# Redesigning a minibinder for a Strongyloidea dTDP-D-glucose 4,6-dehydratase

The target was a Strongyloidea protein identified as dTDP-D-glucose 4,6-dehydratase by orthology to a human protein.

Target sequence: MHVALYGGKGYVGQALQKVLEERQIPFVLAKSKVGVDLDPDVEAELATLNVTHVVCCTGRTHGNGINTIEYLEGGPEIVYENVRDNMYSATALAHFCRKLGLHYTYVGTGYIFAYDDEHPIGGKGFTEEDTPTFFGSSYSVVKGFTDRQMSYFNQKGWENINARITLPLTF

Starting minibinder, the first template: DEEEKKMEKLIFEILVEAMKNPNIEQVDLKLVNDGGKRRIRVRTKSKKKDDDDDDDDDDDVEIILELNDDGKIKKVR

Folding the sequences together gives this model.
Amino acid sequence: MHVALYGGKGYVGQALQKVLEERQIPFVLAKSKVGVDLDPDVEAELATLNVTHVVCCTGRTHGNGINTIEYLEGGPEIVYENVRDNMYSATALAHFCRKLGLHYTYVGTGYIFAYDDEHPIGGKGFTEEDTPTFFGSSYSVVKGFTDRQMSYFNQKGWENINARITLPLTF
Amino acid sequence: DEEEKKMEKLIFEILVEAMKNPNIEQVDLKLVNDGGKRRIRVRTKSKKKDDDDDDDDDDDVEIILELNDDGKIKKVR
Repeated sequence: MHVALYGGKGYVGQALQKVLEERQIPFVLAKSKVGVDLDPDVEAELATLNVTHVVCCTGRTHGNGINTIEYLEGGPEIVYENVRDNMYSATALAHFCRKLGLHYTYVGTGYIFAYDDEHPIGGKGFTEEDTPTFFGSSYSVVKGFTDRQMSYFNQKGWENINARITLPLTF
Repeated sequence: DEEEKKMEKLIFEILVEAMKNPNIEQVDLKLVNDGGKRRIRVRTKSKKKDDDDDDDDDDDVEIILELNDDGKIKKVR
């Protein structure tokens, strides 16, 4: 197993690097930026890396001094960044991996199922454990679409993992 | 704090192990507080074979992991 990491400088990417290092699993940090660099150049780089597995840790949760996903509630330019960084990058990588015969792992979030906590203690509210519900934020909406795309690719027999990671807030 | 970091690392260790299995198509990893204890809920979904007539529930696996006071991982369920 030889791993290419996209988004390796983020929290998830750094945590994965530490595990890969400890387990002595060879990996490389991809240099191209999916959705920013041209797709043929991204695919060409990936084809030269001699990897068996690709992990997508790309995404955008903050910017311009705003350190929460509230950044993604900005104006029209920020909407494009959200779609590019949280949806297109993951989808494009999945496509490249299928063309190149590489195993693909998308790292997403489990926060796409809850839309607020002000309800309904009936014990019998509606629940959709395996299908995203799009609520709460621009981030959640876009990441929920990406999650459904990965599930659809699996139904079509692509070799990929849709990984949902949910960590509690620590303050 | 040190326990929290250890549990977070375990989540990524589980993900790396899942990547070694080409039959896994979905992994849900959630750090939860259950009865005052920190646990990891691991749910996996595997690919179905064309000749598998079992219900979808047979392909889903759920495991609950808990960190003992001695630093060892215990399967709760």

All structures and binding effects described here were computed, not measured.

## Step 1: Leu31Pro and Asn33Leu

These two swaps left predicted binding about the same, and the template was retained. Leu31, on the binder's first strand, had made a backbone hydrogen bond with target Thr166 and packed against Leu167 and Pro168. Proline, which has no amide hydrogen, lost that bond but rested against target Thr166, Leu169 and Phe171. Binder Leu33 also reached Phe171, so new packing may have offset the loss.

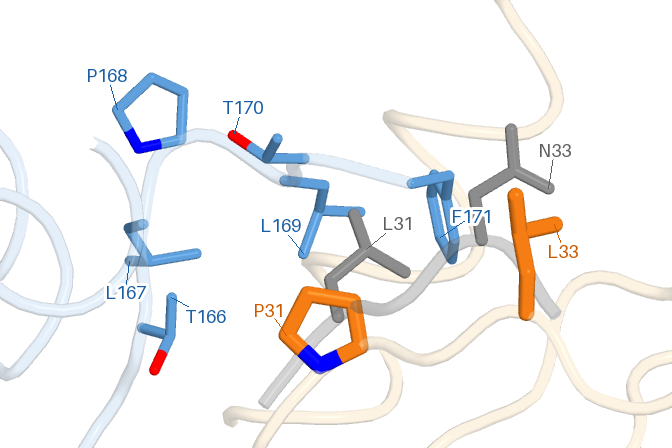
Leu31Pro and Asn33Leu beside target Thr166 to Phe171, with old side chains gray, new ones orange and target residues blue. Only one of the repeated predictions is pictured each time, with dashes for its possible hydrogen bonds; the description keeps to bonds found in a majority of the models.

## Step 2: Glu3Ala, Ile24Val and Lys30Val

The calculation had no clear preference between this variant and the template, which stayed. Binder position 3 made no lasting contact in either form. The valines at loop position 24 and strand position 30 met target Ile161 and Thr166, respectively, just as their predecessors had.

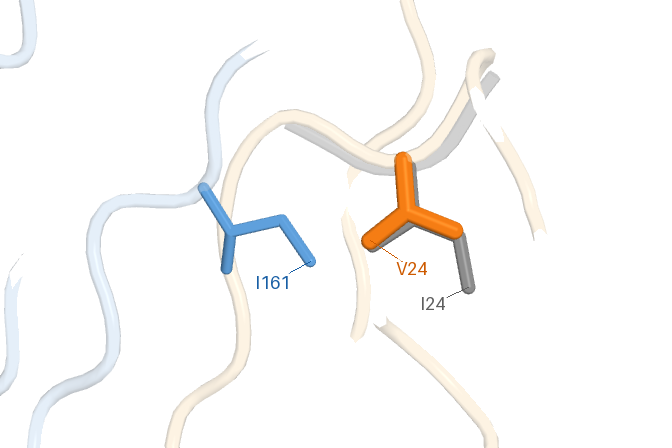
Ile24Val beside target Ile161.

## Step 3: Phe12Tyr, Glu25Arg and Leu31Pro

By the score, this combination was level with the template and did not replace it. On the binder's first helix, Tyr12 kept phenylalanine's contacts with target Val12, Ala15 and Leu16 but lost Tyr11 and Ile165. Binder Arg25 added packing against target Glu159, while Pro31 again exchanged its backbone bond for contacts extending to Phe171.

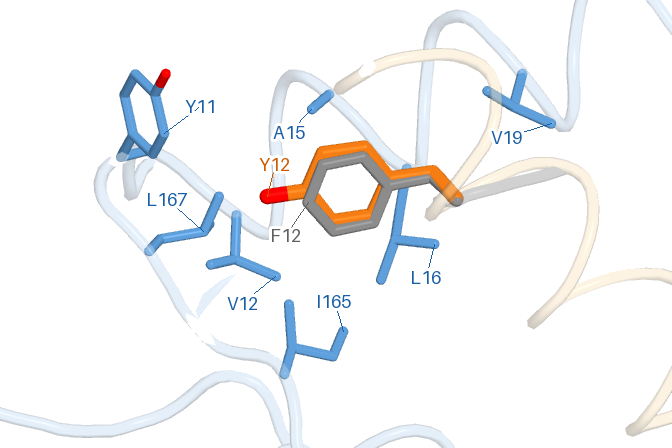
Phe12Tyr among target Tyr11, Val12, Ala15, Leu16 and Ile165.

## Step 4: Glu25Arg, Lys30Val and Arg38Tyr

Together these swaps were predicted to strengthen binding, and the variant became the template. Binder Arg25 preserved the backbone hydrogen bonds to target Asn154 and Asn162, Val30 still lay against target Thr166, and position 38, on the second strand, remained out of steady contact. These unchanged contacts did not explain the gain, and no single swap could be credited.

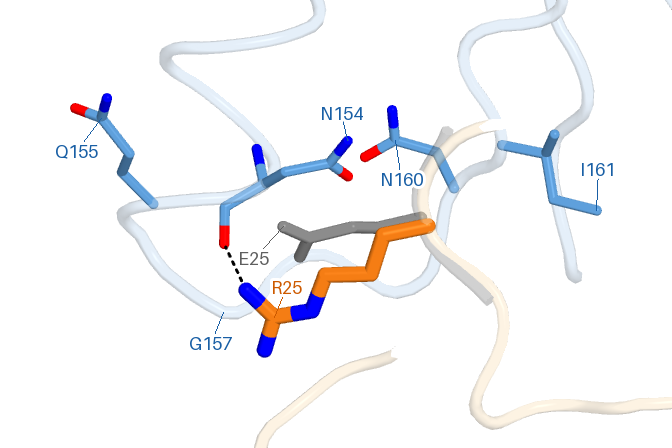
Glu25Arg near target Asn154, Gln155, Asn160 and Ile161.

## Step 5: Ile11Val, Glu13Lys and Asp28Gln

This set was inferior by the score and was discarded. On the binder's helix, Val11 still touched target Ile165, and Lys13 removed a like-charge pairing with target Glu22, although it put a positive charge beside Arg23. On the strand, neutral Gln28 gave up aspartate's salt bridge to target Arg164 and bonded to the Phe126 backbone instead. Losing that charge pair was one plausible cause.

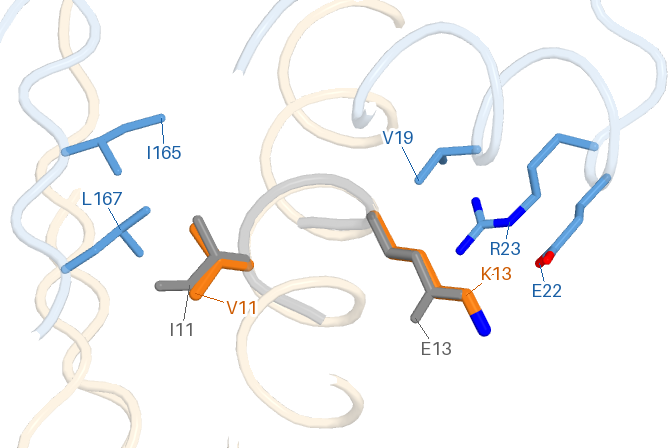
Glu13Lys and Ile11Val with target Val19, Glu22, Arg23 and Ile165.

## Step 6: Arg41Tyr and Lys47Tyr

Predicted binding hardly moved with these tyrosines, so the template stood. On the binder's second strand, position 41 traded a hydrogen bond to the target's Lys124 backbone for one to Gly122. Loop position 47 lost its salt bridge with target Glu159, suggesting that this pairing was dispensable.

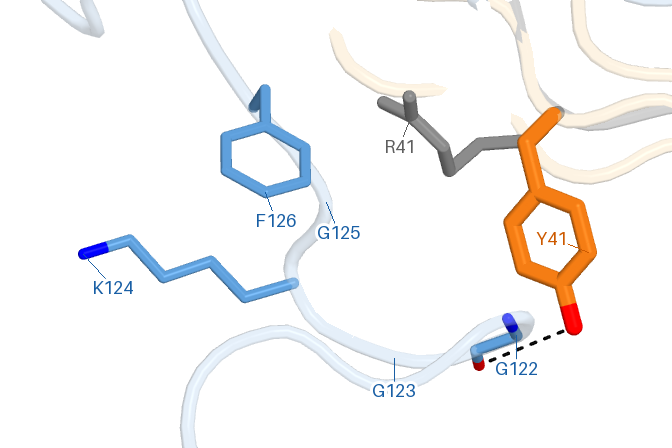
Arg41Tyr beside the target segment from Gly122 to Phe126.

## Step 7: Gln26Ile, Val27Ala and Asp28Ser

The calculation strongly disfavored these neighboring strand swaps, and they were dropped. The binder shifted, with Ala27 pairing to the backbones of target Asn160 and Asn162 where valine had paired with Asn162 and Arg164. Ile26 moved from target Glu128 toward Asn154 and Glu159, Ser28 lost the Arg164 salt bridge, and binder Arg25 lost its backbone bonds. The strand appeared to have slipped out of register, perhaps partly because alanine suits strands less well than valine.

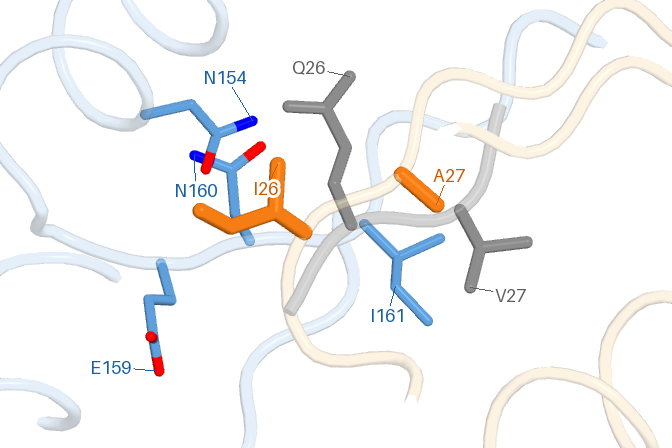
Val27Ala and Gln26Ile near target Asn154 and Glu159 to Ile161, with the old binder laid onto the new pose.

## Step 8: Phe12Tyr and Asp58Tyr

This pair was predicted to boost binding and was carried into a new template. Binder Tyr12 stayed against target Ala15, Leu16 and Ile165 but left Val12. In a binder loop, Tyr58 grazed target Asn154 and Gln155, where aspartate had made no steady contact. Elsewhere, binder Glu8 gained packing on target Tyr11, and binder Lys45 formed a salt bridge with target Asp130. Neither swap was tested alone, so their shares remained unknown.

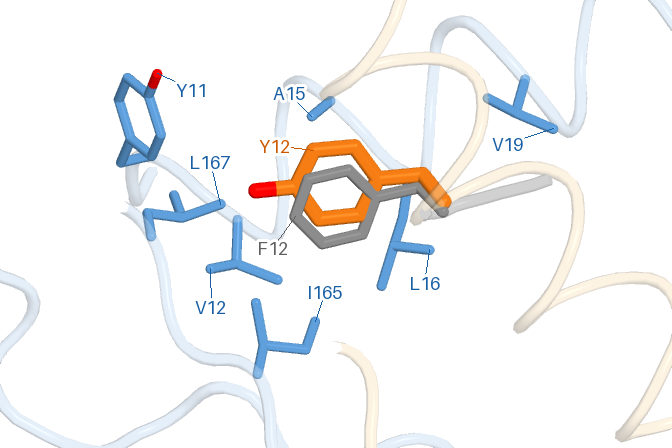
Phe12Tyr with target Val12, Ala15, Leu16 and Ile165.

## Step 9: Glu4Arg and Leu31Pro

Binding was predicted to weaken sharply with these swaps, which were not kept. Arg4, early in the binder's helix, reached target Phe171, whereas glutamate had only brushed Pro168 and Thr170. Binder Pro31 lost the backbone bond to target Thr166 and touched only Thr166 and Leu167. It lacked the Leu169 and Phe171 contacts that may have compensated in steps 1 and 3.

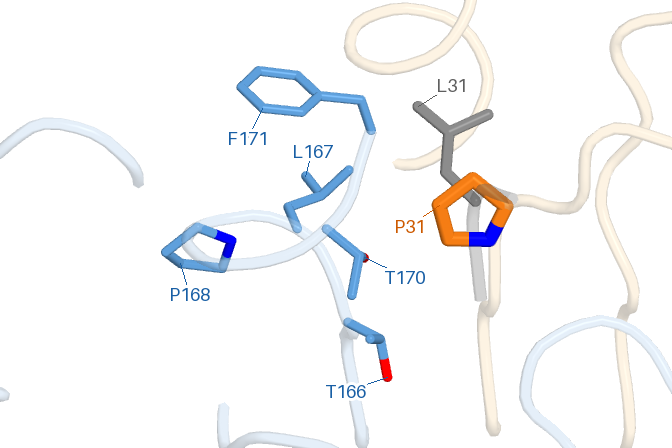
Leu31Pro beside target Thr166, Leu167, Pro168 and Phe171.

## Step 10: Tyr12Gln, Leu29Phe and Asp60Ser

The resulting design was far inferior by the score and was set aside. Binder Gln12 touched target Ala15, Leu16 and Val19 but no longer Ile165, and binder Glu8 lost its hydrogen bond to target Tyr11. Phe29 preserved leucine's backbone bonds and packing, while position 60 stayed off the interface. A polar amide probably suited the nonpolar patch poorly, although the bulk of Phe29 could also have contributed.

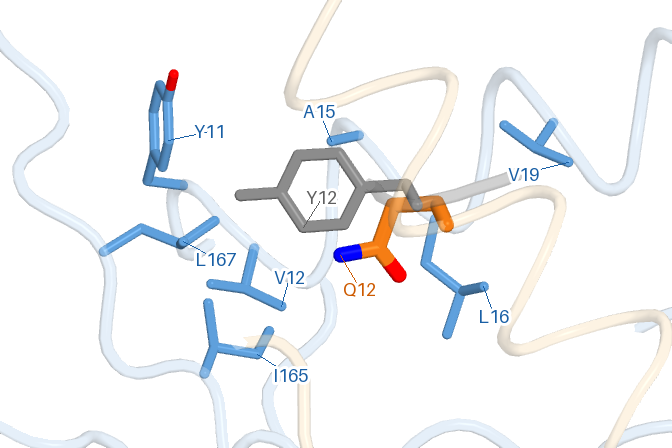
Tyr12Gln facing target Ala15, Leu16, Val19 and Ile165.

## Step 11: Leu31Pro, Val32Lys and Asp54Thr

These swaps were predicted to diminish binding greatly, and the template remained. Binder Pro31 retained only target Pro168, with no backbone bond to Thr166. Its neighbor Lys32 skimmed target Gly122 and Gly123 in place of Ile121, and loop position 54 lost a faint contact with target Gln155. The end of the strand seemed to have loosened.

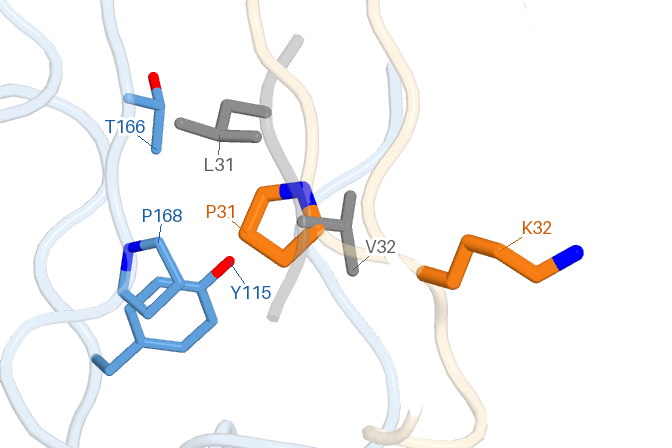
Leu31Pro and Val32Lys near target Tyr115, Thr166 and Pro168, with the old binder laid onto the new pose.

## Step 12: Ile24Val, Leu31Pro and Asp59Glu

The calculation rated this trio about equal to the template, which was kept. Binder Val24 maintained the contact with target Ile161, and position 59 had no steady partner. Pro31 lost its backbone bond but again reached target Leu169 and Phe171, now joined on that loop by binder Glu4, Met7 and Ile11. Once more, tolerance of proline coincided with extra packing there.

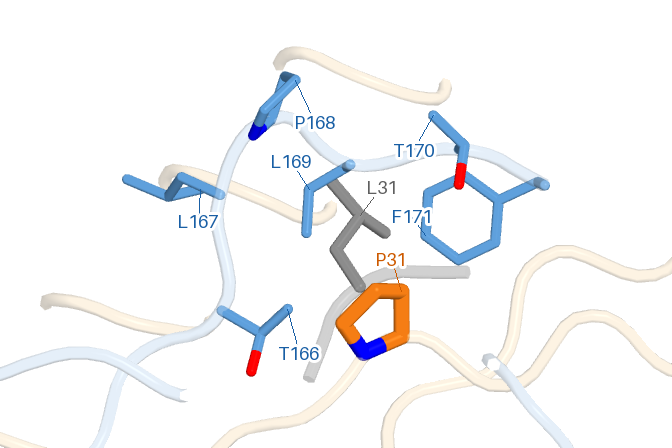
Leu31Pro against target Thr166, Leu169 and Phe171.

## Step 13: Glu4Arg and Glu17Asp

No clear change in binding was predicted, and neither helix swap was adopted. Binder Arg4 turned a marginal contact into a hydrogen bond with the target's Pro168 backbone, and the shorter Asp17 kept the salt bridge to target Arg23. Because Arg4 was tolerated here, proline became the likelier source of the loss in step 9.

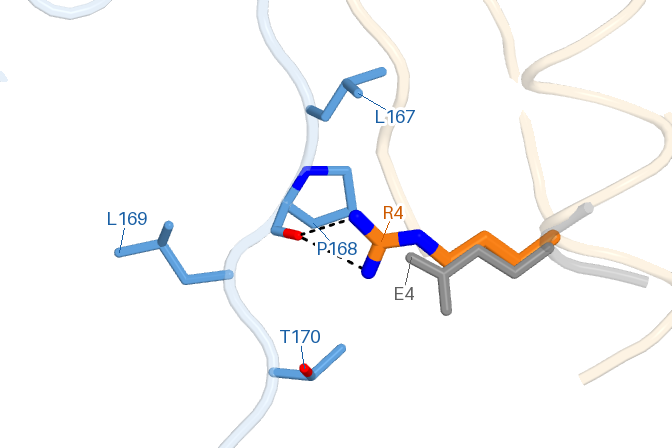
Glu4Arg beside target Leu167 to Thr170.

## Step 14: Gln26Trp, Asp28Glu and Leu29Glu

This variant was heavily disfavored by the calculation and went no further. Binder Trp26 packed against target Glu128, Ser151 and Asn162, more extensively than glutamine had. However, Glu28 lost the salt bridge to target Arg164 despite keeping its charge. Glu29 gave up packing on target Ile165 and backbone pairing with Thr166, its side chain bonding to the Thr166 and Leu167 backbone instead. Placing a carboxylate in a nonpolar site was probably costly.

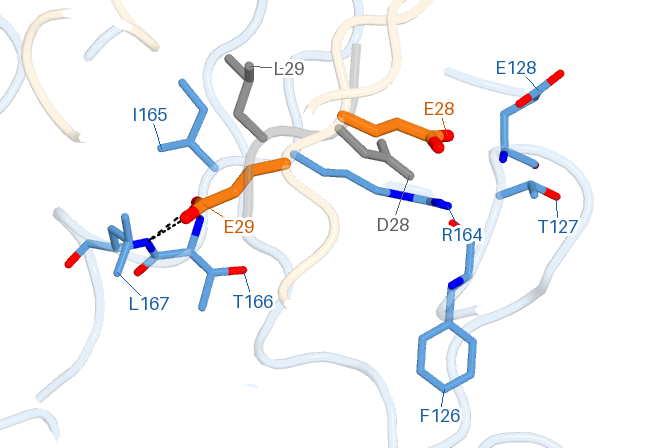
Leu29Glu and Asp28Glu near target Phe126, Thr127 and Arg164 to Leu167.

## Step 15: Leu31Pro and Val32Lys

The two swaps were predicted to weaken binding severely and were rejected. Binder Pro31 made only glancing contact with target Thr166, while Lys32 lay along target Gly122 to Lys124 instead of brushing Ile121. The result echoed step 11, showing that Asp54Thr was not needed for a large predicted loss.

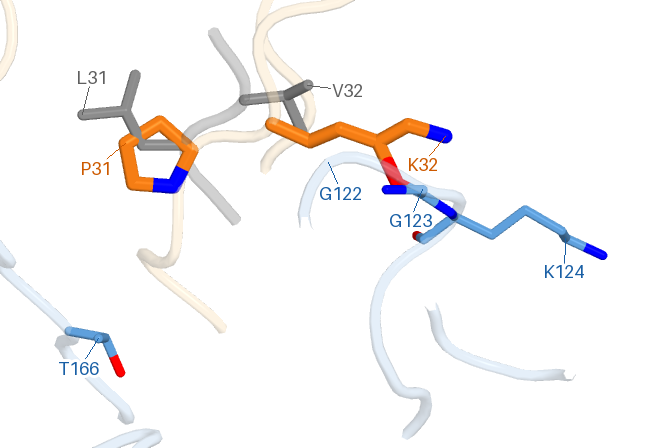
Val32Lys and Leu31Pro near target Gly122 to Lys124 and Thr166, with the old binder laid onto the new pose.

## Step 16: Ile24Val and Val27Ile

This exchange was neither superior nor inferior by the score, leaving the template in place. Binder Val24 still met target Ile161. Ile27 moved its packing from Ile161 to target Ala163 but preserved the backbone bonds to Asn162 and Arg164, consistent with a branched side chain supporting the strand.

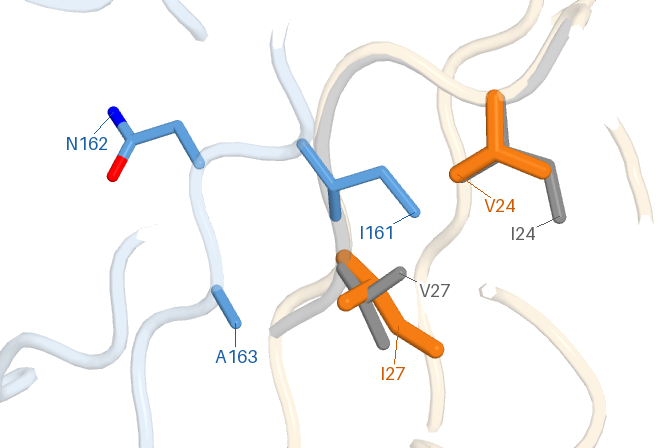
Val27Ile and Ile24Val beside target Ile161, Asn162 and Ala163.

## Step 17: Tyr12Asn, Met19Gln and Tyr58Trp

A large drop in binding was predicted for these swaps, and none was kept. Like glutamine before it, binder Asn12 touched target Val19 and lost Ile165. Further along the helix, Gln19 lost methionine's contacts with target Val3 and Val55, lying against Met1 and His103. Binder Trp58 packed on target Asn154. Two polar replacements on a hydrophobic face probably outweighed that added contact.

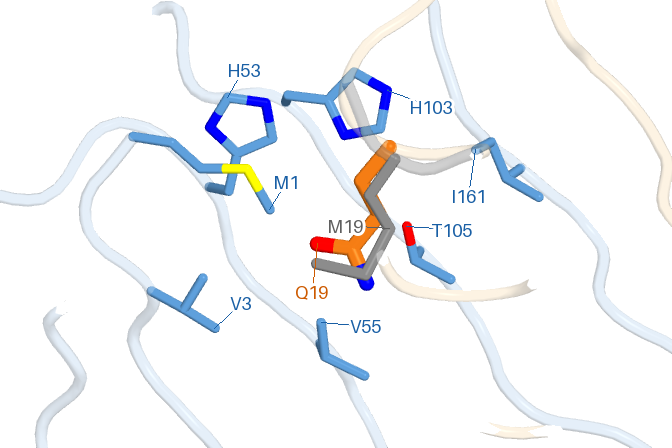
Met19Gln among target Met1, Val3, His53, Val55 and His103.

## What the target wants from a binder

The best design was the template from step 8, carrying Phe12Tyr, Glu25Arg, Lys30Val, Arg38Tyr and Asp58Tyr. It was superior to the start by the score, and its interface was predicted with confidence.

Final sequence: DEEEKKMEKLIYEILVEAMKNPNIRQVDLVLVNDGGKYRIRVRTKSKKKDDDDDDDDYDDVEIILELNDDGKIKKVR

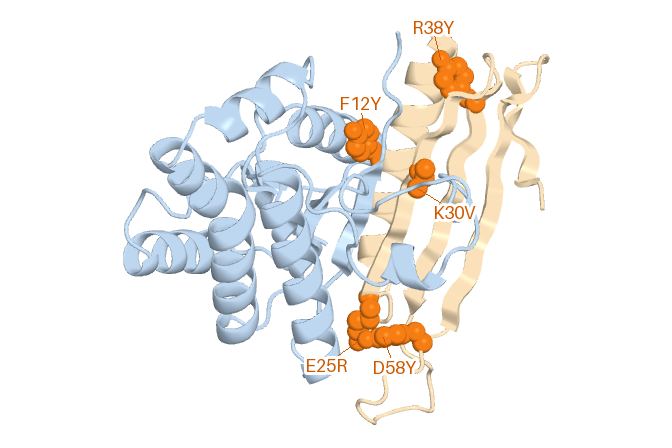
The final complex, with the target pale blue, the binder pale orange and side chains that differ from the start as orange spheres.

The predictions favored a helix with a hydrophobic face. Its best versions had an aromatic ring at binder position 12, against target Ala15, Leu16 and Ile165, and methionine at 19, against target Met1, Val3 and Val55. Binder Ile11, Leu15 and Val16 completed that face, and either glutamate or aspartate at 17 paired with target Arg23.

They also favored a strand, binder positions 25 to 31, paired with the target backbone from Asn162 to Thr166. It did best with valine or isoleucine at 27, aspartate at 28 facing target Arg164, and leucine at 29 and 31. Binder positions 24 and 30 accepted valine.

Designs with polar residues at 12, 19 or 29, alanine at 27, any tested replacement for Asp28, or lysine at 32 were disfavored, although each swap came with others. Proline at 31 was at best neutral, and only when it reached target Leu169 and Phe171, so the predictions favored keeping the leucine and its backbone bond to target Thr166.